# Side-chain replacements in an antibody Fv against a DUF1330 protein

A histidine stood out on a helical surface rich in alanine, leucine and proline. This site belonged to the target, a bacterial DUF1330 domain-containing protein, and the binder was an antibody Fv.

Target: MASAYIVFVRERSVDGDALAHYSALVPPTFAGRNVNFHVAYGRQEVLEGPKADGVVVLEFESWDEARRWYDSPEYQAAIPVRQGGATFRAILVEGTA

Starting Fv: VH: QVQLLESGAELARPGASVKLSCKASGYNFRIYAMQWVRQRPGQGLEWIGAIVPINGFSRYSQKFKGKATLTADTSSSTASMQLSSLASEDSAVYYCARWDFGKDYWGQGTSVTVSS VL: DIQMTQSPSSLSASLGGKVTITCKANQDILNFLAWYQHKPGKGPRLLIYYASRLGSGISSRFSGSGSGRDYSFSISNLEPEDAATYYCLQFFSSSYTFGGGTKLEIK

Here is the predicted structure of the unmutated complex.
């Protein structure tokens, strides 16, 4: 099965306390899942297009595992906290096979 | 296995500062928040704050803003809390913790005694 | 910071019985509530999260319910090991707040 990735691009931050809160809520949602962080708040530069305040890239074993995590009750509860802190694009993509 | 090892007991005078440390092992220290909680003698639990090491985001209860400063050193997997302007009310046991759903991990506690 | 009013502050109950503890928040916390058990000499143990979900490996003798501002926690079929202090914790706001605690004695 091809790996899958979720790319989070934080476009505009509006509440740093909410982002800090979200950052604390998310890693526990990975319990029992094989999730790899390829990018997490590293050095970044926007080469073209709109400003981005941060990027996270998560790898999952498959598309279905990525969907199960995203749809999990624990992650779904964290989404309003994330959205209160910033606008994001969250994009699920299939990896190359 | 996850372990949180806190620094040793502190004895301080009023007005001084102390720095408590919490050395983590057995997990990805960078991404999990480190919580700090205290319990004064005969009192309930008080949440002090938390820090996420990878981005340095910290949060504090209103009571501890200006009292506690949280830092994290990812190269040594160590979270630290500095307590400033110590008063007798700050005599307590201080815990670091990593909270998970159903799998909390706690340090052994650090006793801070402020003697007048 | 959100205020959490926990009741009662202490109670005594018999083996095999049932107890119920409440927490009231001073605003809606949308089920962002946890229940902890704390025994002397040990760190707290998570029992219930998101108001009603059992922690991993936690007995179904423990249960939580409620919504909005009003939350309840119950222990059924009380065992000697249940003697402890119990705390609610709101984690709805970025500044978390424990309730005042309830000391449970088993007679």
């Amino acid at each position: 099965m091809a790996s899958a990735y979720i790319v989070f691009v934080r476009e505009r931050s509006v509440d740093g306390d909410a982002l800090a809160h979200y950052s604390a809520l998310v890693p526990p949602t990975f319990a029992g899942r094989n999730v790899n962080f390829h990018v997490a708040y590293g050095r970044q530069e926007v080469l073209e297009g709109p400003k981005a305040d941060g990027v996270v890239v998560l790898e999952f074993e498959s598309w279905d595992e990525a969907r199960r995590w995203y749809d999990s009750p624990e992650y779904q509860a964290a989404i309003p906290v994330r959205q209160g802190g910033a606008t994001f694009r969250a994009i699920l993509v299939e990896g190359t096979a | 296995q996850v372990q949180l090892l806190e620094s040793g007991a502190e004895l301080a005078r009023p007005g001084a500062s102390v720095k408590l440390s919490c050395k983590a092992s057995g997990y990805n220290f960078r991404i999990y928040a480190m919580q700090w909680v205290r319990q004064r003698p005969g009192q309930g639990l008080e949440w002090i704050g938390a820090i996420v090491p990878i981005n340095g985001f910290s949060r504090y209860s209103q009571k501890f803003k200006g009292k506690a400063t949280l830092t994290a050193d990812t190269s040594s997997s160590t979270a630290s809390m500095q307590l400033s302007s110590l008063a007798s009310e700050d005599s307590a046991v201080y815990y670091c913790a990593r909270w998970d759903f159903g799998k909390d991990y706690w340090g052994q506690g650090t006793s801070v005694t402020v003697s007048s | 910071d959100i205020q959490m009013t926990q009741s009662p502050s202490s109670l005594s109950a018999s083996l095999g019985g049932k107890v119920t503890i409440t927490c009231k928040a001073n605003q809606d916390i949308l089920n962002f509530l946890a229940w902890y058990q704390h025994k002397p000499g040990k760190g707290p143990r998570l029992l219930i999260y998101y108001a009603s979900r059992l922690g991993s490996g936690i007995s179904s003798r423990f249960s939580g319910s409620g919504s909005g501002r009003d939350y309840s926690f119950s222990i059924s079929n009380l065992e000697p090991e249940d003697a402890a202090t119990y705390y609610c914790l709101q984690f709805f706001s970025s500044s978390y707040t424990f309730g005042g605690g309830t000391k449970l004695e088993i007679k």

All structures were predicted, and every binding outcome was computed from them rather than measured. Numbering is sequential along each chain. Binder residues are marked heavy or light, and the starting Fv was the first running best.

1. The first design carried heavy D100→R + heavy F101→K, and its predicted hold on the target was far looser. In CDR-H3, heavy D100 had grazed target P28, while heavy F101 had rested against target P28 and E74. No reliable binding arrangement emerged. Lysine might have paired with the glutamate, but two new positive charges probably suited the nonpolar proline poorly.

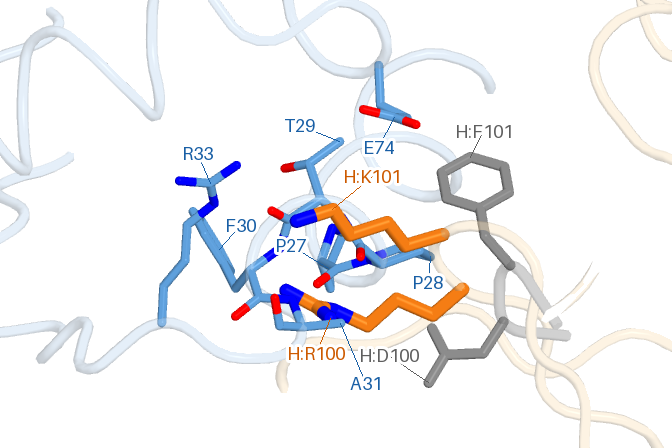
Heavy F101→K + heavy D100→R overlaid on the earlier pose near target P28 and E74, with old side chains gray, new ones orange and target residues blue. Dashes in these pictures mark polar contacts in a single prediction; some don't hold up in repeat predictions, and the text doesn't count them.

2. Heavy F57→T + light Y96→S gave the running best a large predicted advantage. Heavy F57, in CDR-H2, had covered target L19 and A20. Light Y96, in CDR-L3, had both pressed against target H21 and hydrogen-bonded to it. The variant could not be placed with confidence, plausibly because short hydroxyl side chains lacked the reach of the rings.

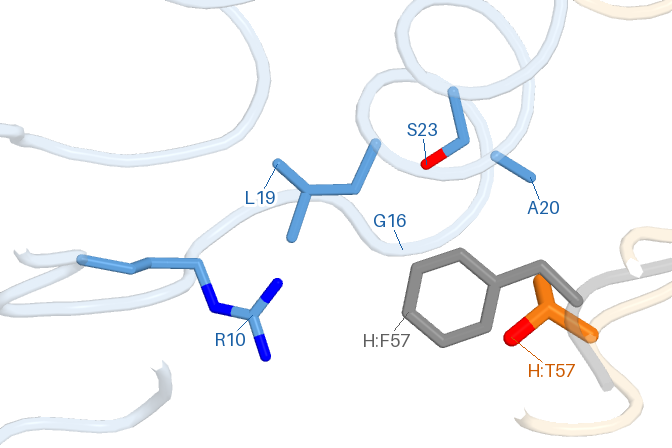
Heavy F57→T overlaid on the earlier pose beside target L19, A20 and S23.

3. Applied to the running best, heavy Y32→K + heavy I54→D strongly disfavored predicted binding. Heavy Y32, in CDR-H1, had lain against target P27 and P28, and heavy I54, in CDR-H2, against target A40. The variant's pose was uncertain. Burying charges against such nonpolar partners would cost hydration and offer little in return.

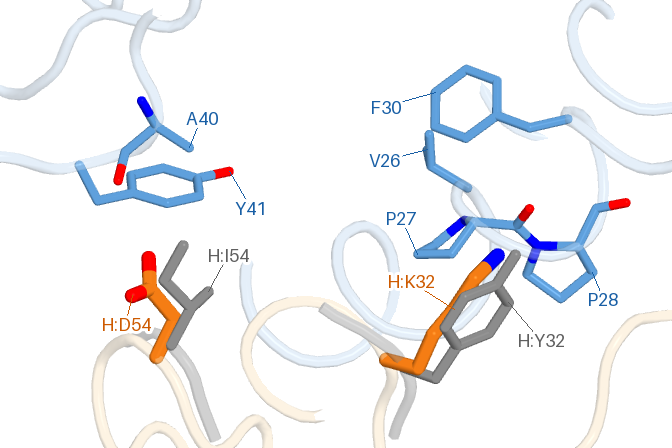
Heavy Y32→K + heavy I54→D overlaid on the earlier pose near target P27, P28 and A40.

4. Heavy I54→L + heavy N55→D + heavy K103→T greatly weakened modelled binding and left no dependable pose. Beside the heavy I54 contact with target A40, heavy N55 had hydrogen-bonded to target S23 and touched Y41. Heavy K103 had made no consistent contact. Aspartate resembles asparagine but adds charge and cannot donate a side-chain hydrogen bond, which may have mattered.

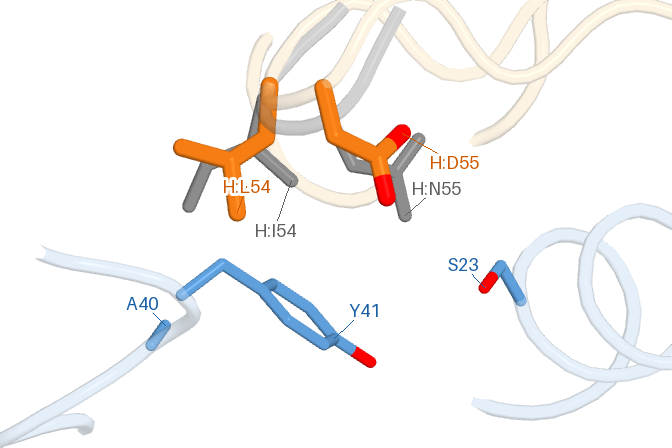
Heavy N55→D + heavy I54→L overlaid on the earlier pose near target S23, A40 and Y41.

5. Predicted binding after heavy N55→Y + light S94→P was far worse than that of the running best. Light S94, in CDR-L3, had touched target D17 and H21. The complex was too uncertain to assign new contacts. Tyrosine may have fitted poorly where asparagine met target S23, or proline may have distorted the light-chain loop.

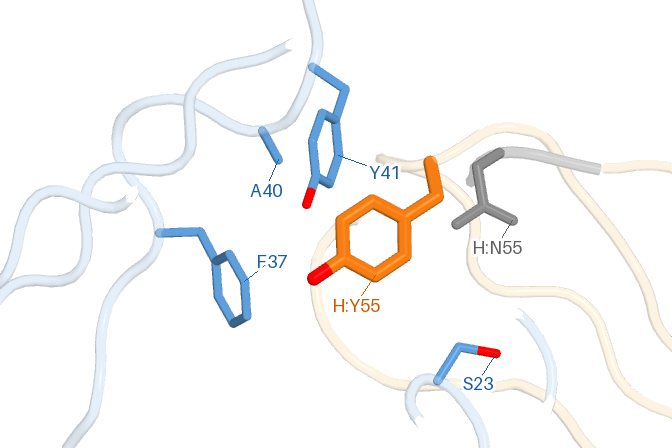
Heavy N55→Y beside target S23, A40 and Y41.

6. Heavy V52→L + heavy N55→F + light F91→N was evaluated, and the prediction was strongly unfavorable. Heavy V52 had fitted against target S23 and A24. Light F91 had contacted target L25 and formed a backbone hydrogen bond with H21. No convincing pose remained. The replacements enlarged two CDR-H2 residues and removed a ring from CDR-L3, and any could have disturbed the fit.

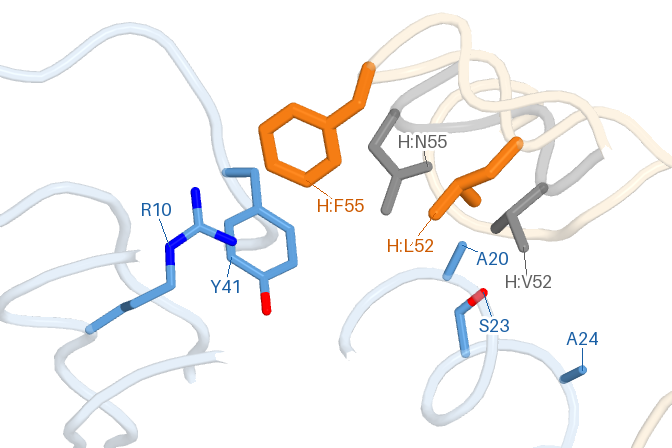
Heavy N55→F + heavy V52→L near target S23, A24 and Y41.

7. With heavy I31→L + heavy R59→K, the predicted hold was much looser. Heavy I31, in CDR-H1, had met target P27 and F37, and heavy R59, in CDR-H2, had lain along target A20 and H21. Both replacements were conservative, yet the binder lost its defined position. The old contacts did not explain so large a drop.

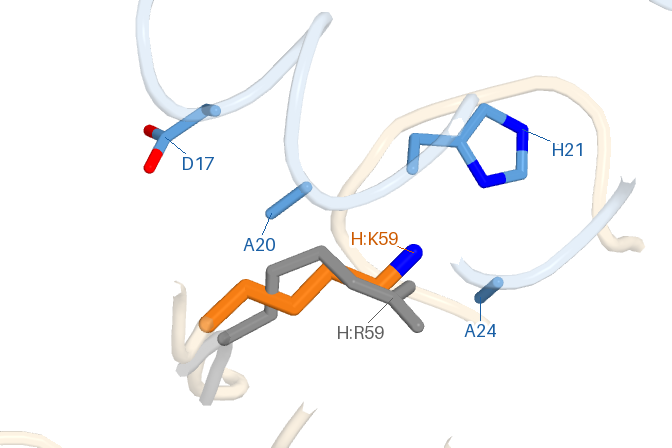
Heavy R59→K near target D17, A20 and H21.

8. Heavy R59→I + heavy F101→G + light Y49→G had the predicted advantage and became the running best. Heavy I59 kept the contacts with target A20 and H21 and added D17. Heavy G101 only brushed target P28 and A31, while light G49, in the framework, gave up the tyrosine's packing and hydrogen bond with target E74.

Elsewhere, heavy K65 gained a salt bridge to target D17, heavy W99 reached target P28, and light F32 reached target L25. Light Y50 lost target A77, and light R53 lost target P73. Removing two rings may have let the Fv settle differently, and isoleucine may have suited the alanine surface, but no replacement could be credited alone.

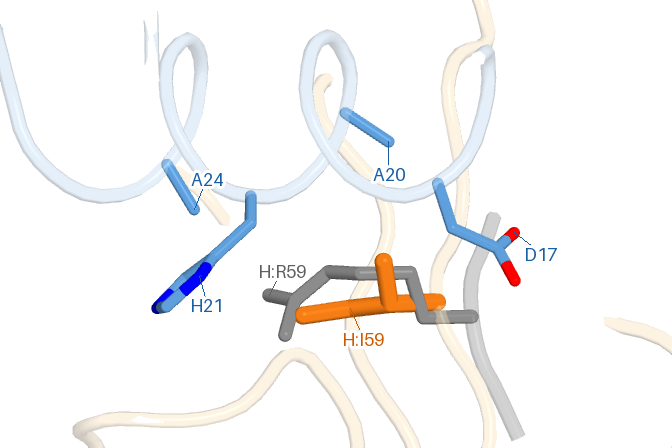
Heavy R59→I near target D17, A20 and H21.

9. Applied to this new running best, heavy F57→M + light Y50→K disfavored predicted binding. Methionine still covered target L19 and A20. In CDR-L2, however, light Y50 had leaned on target E74, whereas lysine merely skimmed target A77 and formed no salt bridge. Heavy W99 also lost target P28. Flexible chains apparently substituted poorly for the broad faces of rings.

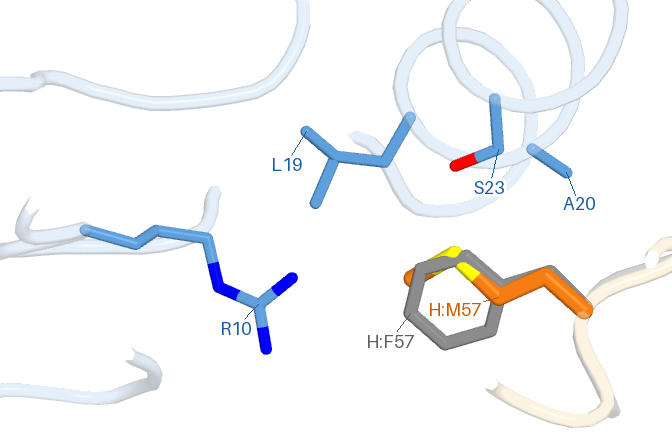
Heavy F57→M beside target L19, A20 and S23.

10. Heavy F57→I + heavy G101→I sharply weakened computed binding, with no trustworthy pose. Isoleucine kept position 57 hydrophobic but offered target L19 and A20 a different shape. At heavy 101, where glycine had scarcely met target P28 and A31, a branched side chain may have restricted the loop.

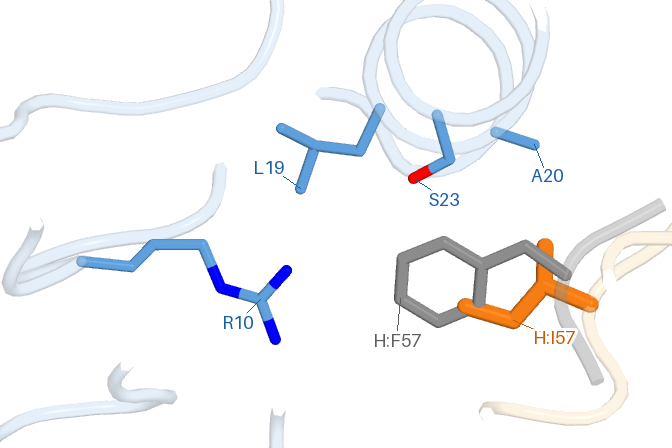
Heavy F57→I beside target L19, A20 and S23.

11. Modelled binding after heavy I54→M + heavy G101→Q fell far below that of the running best. Methionine contacted target Y41 in place of A40, glutamine only grazed target P28, and heavy R30 gained a hydrogen bond to the backbone of target A40. These modest shifts did not account for the size of the loss.

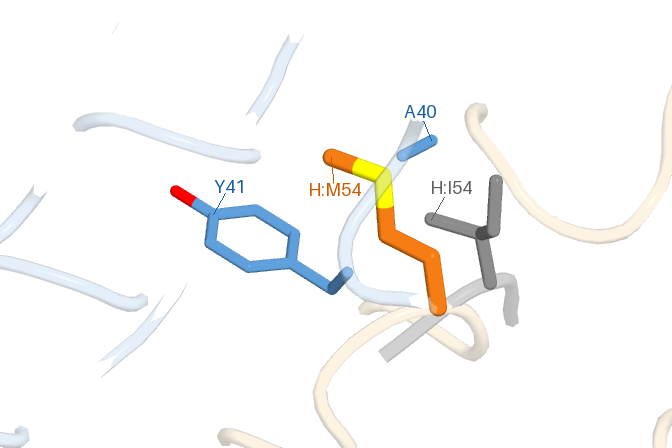
Heavy I54→M beside target A40 and Y41.

12. The prediction for heavy F57→W + heavy D100→S was strongly unfavorable, and the pose was unresolved. Tryptophan kept an aromatic ring but might have fitted target L19 and A20 less well than phenylalanine. Heavy D100 had only brushed target P28 and A31, so any contribution from it was probably indirect, perhaps through loop shape.

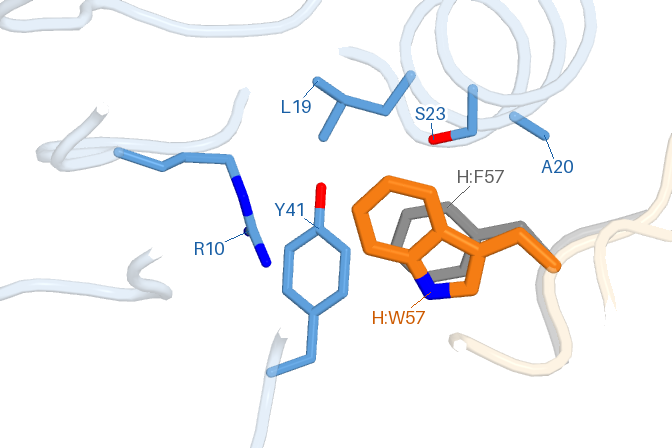
Heavy F57→W near target L19, A20 and Y41.

13. Heavy D100→S + light S94→R gave a far looser predicted hold and no credible pose. Arginine could in principle have paired with target D17, but it was much larger than the serine that had sat against target D17 and H21. Because heavy D100→S appeared here and in design 12, losing the aspartate was also a possible cause.

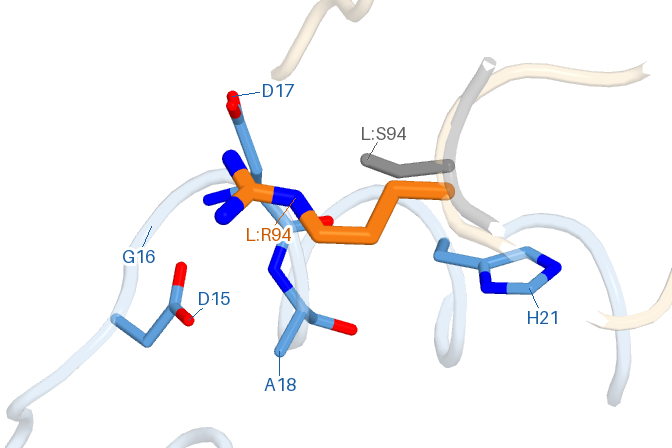
Light S94→R overlaid on the earlier pose near target D17 and H21.

14. Against heavy Y32→A + light F91→R, the running best had a large predicted advantage. Alanine removed the ring that had met the target's prolines, and arginine put a charge where phenylalanine had met target L25. The variant found no secure placement, consistent with the loss of two nonpolar supports.

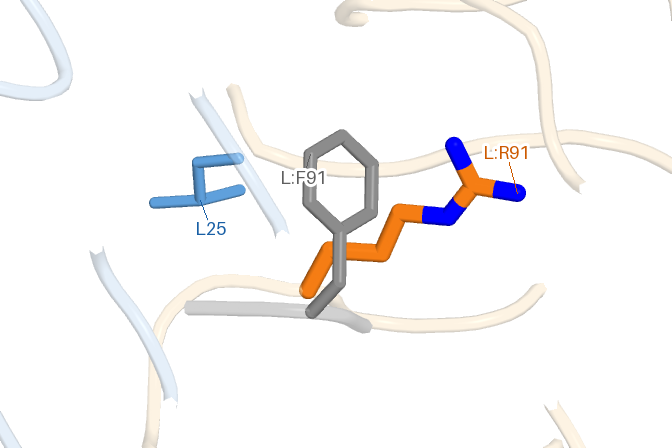
Light F91→R overlaid on the earlier pose beside target L25.

15. Applied to the running best, light F32→L + light G55→A favored predicted binding and was kept. In CDR-L1, leucine retained the contact with target A77 but lost that with L25. Light 55, in CDR-L2, made no lasting target contact before or after. The contacts did not explain the gain, although alanine might have steadied its loop.

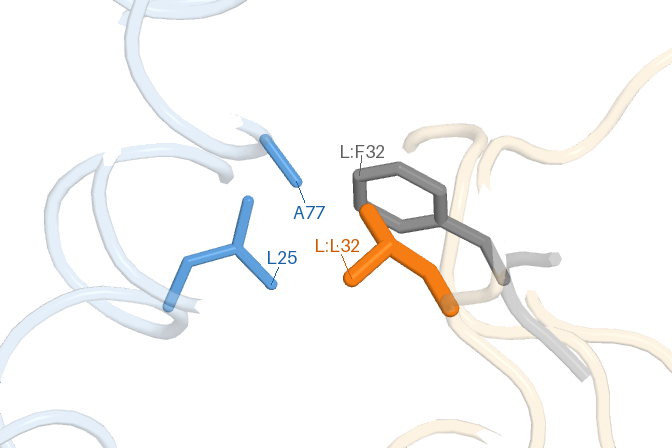
Light F32→L near target L25 and A77.

Design 15 was the best overall, with a confidently modelled interface and far better predicted binding than the starting Fv. It carried heavy R59→I + heavy F101→G + light Y49→G + light F32→L + light G55→A.

Final Fv: VH: QVQLLESGAELARPGASVKLSCKASGYNFRIYAMQWVRQRPGQGLEWIGAIVPINGFSIYSQKFKGKATLTADTSSSTASMQLSSLASEDSAVYYCARWDGGKDYWGQGTSVTVSS VL: DIQMTQSPSSLSASLGGKVTITCKANQDILNLLAWYQHKPGKGPRLLIGYASRLASGISSRFSGSGSGRDYSFSISNLEPEDAATYYCLQFFSSSYTFGGGTKLEIK

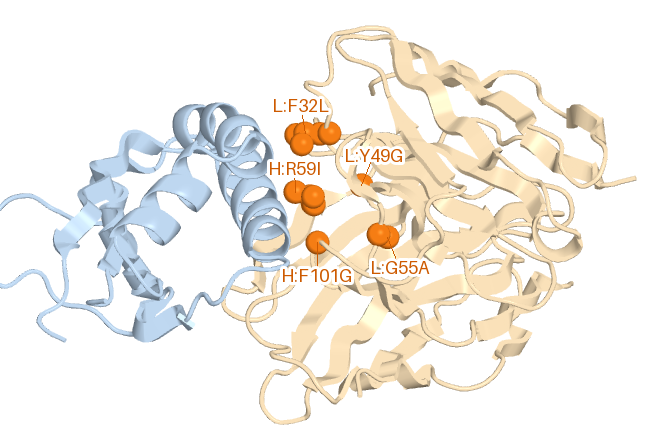
The final complex, with the target pale blue, the binder pale orange and side chains that differ from the start as orange spheres.

The predictions favored largely nonpolar coverage of this target's helices. Around target H21, that meant heavy I59, small light S94, and aromatic light F91 and Y96, with light F91 also supplying a backbone hydrogen bond and covering target L25. Heavy F57 covered target L19 and A20, while compact heavy A33 and V52 met target A24. Heavy I31, Y32 and W99 lay against the two prolines, heavy I54 against target Y41, and light L32 against target A77. Target E74 took a ring from light Y50 and a salt bridge from light R53.

The best models had glycine at heavy 101 and light 49 and retained heavy N55 and D100, although none of these was a main final contact. Replacements always came in groups, so each preference remains an inference. On that basis, the predictions argued against adding charge beside nonpolar patches, enlarging light S94, restoring bulk at heavy 101, or exchanging the rings at heavy 32 and 57 and light 50, 91 and 96.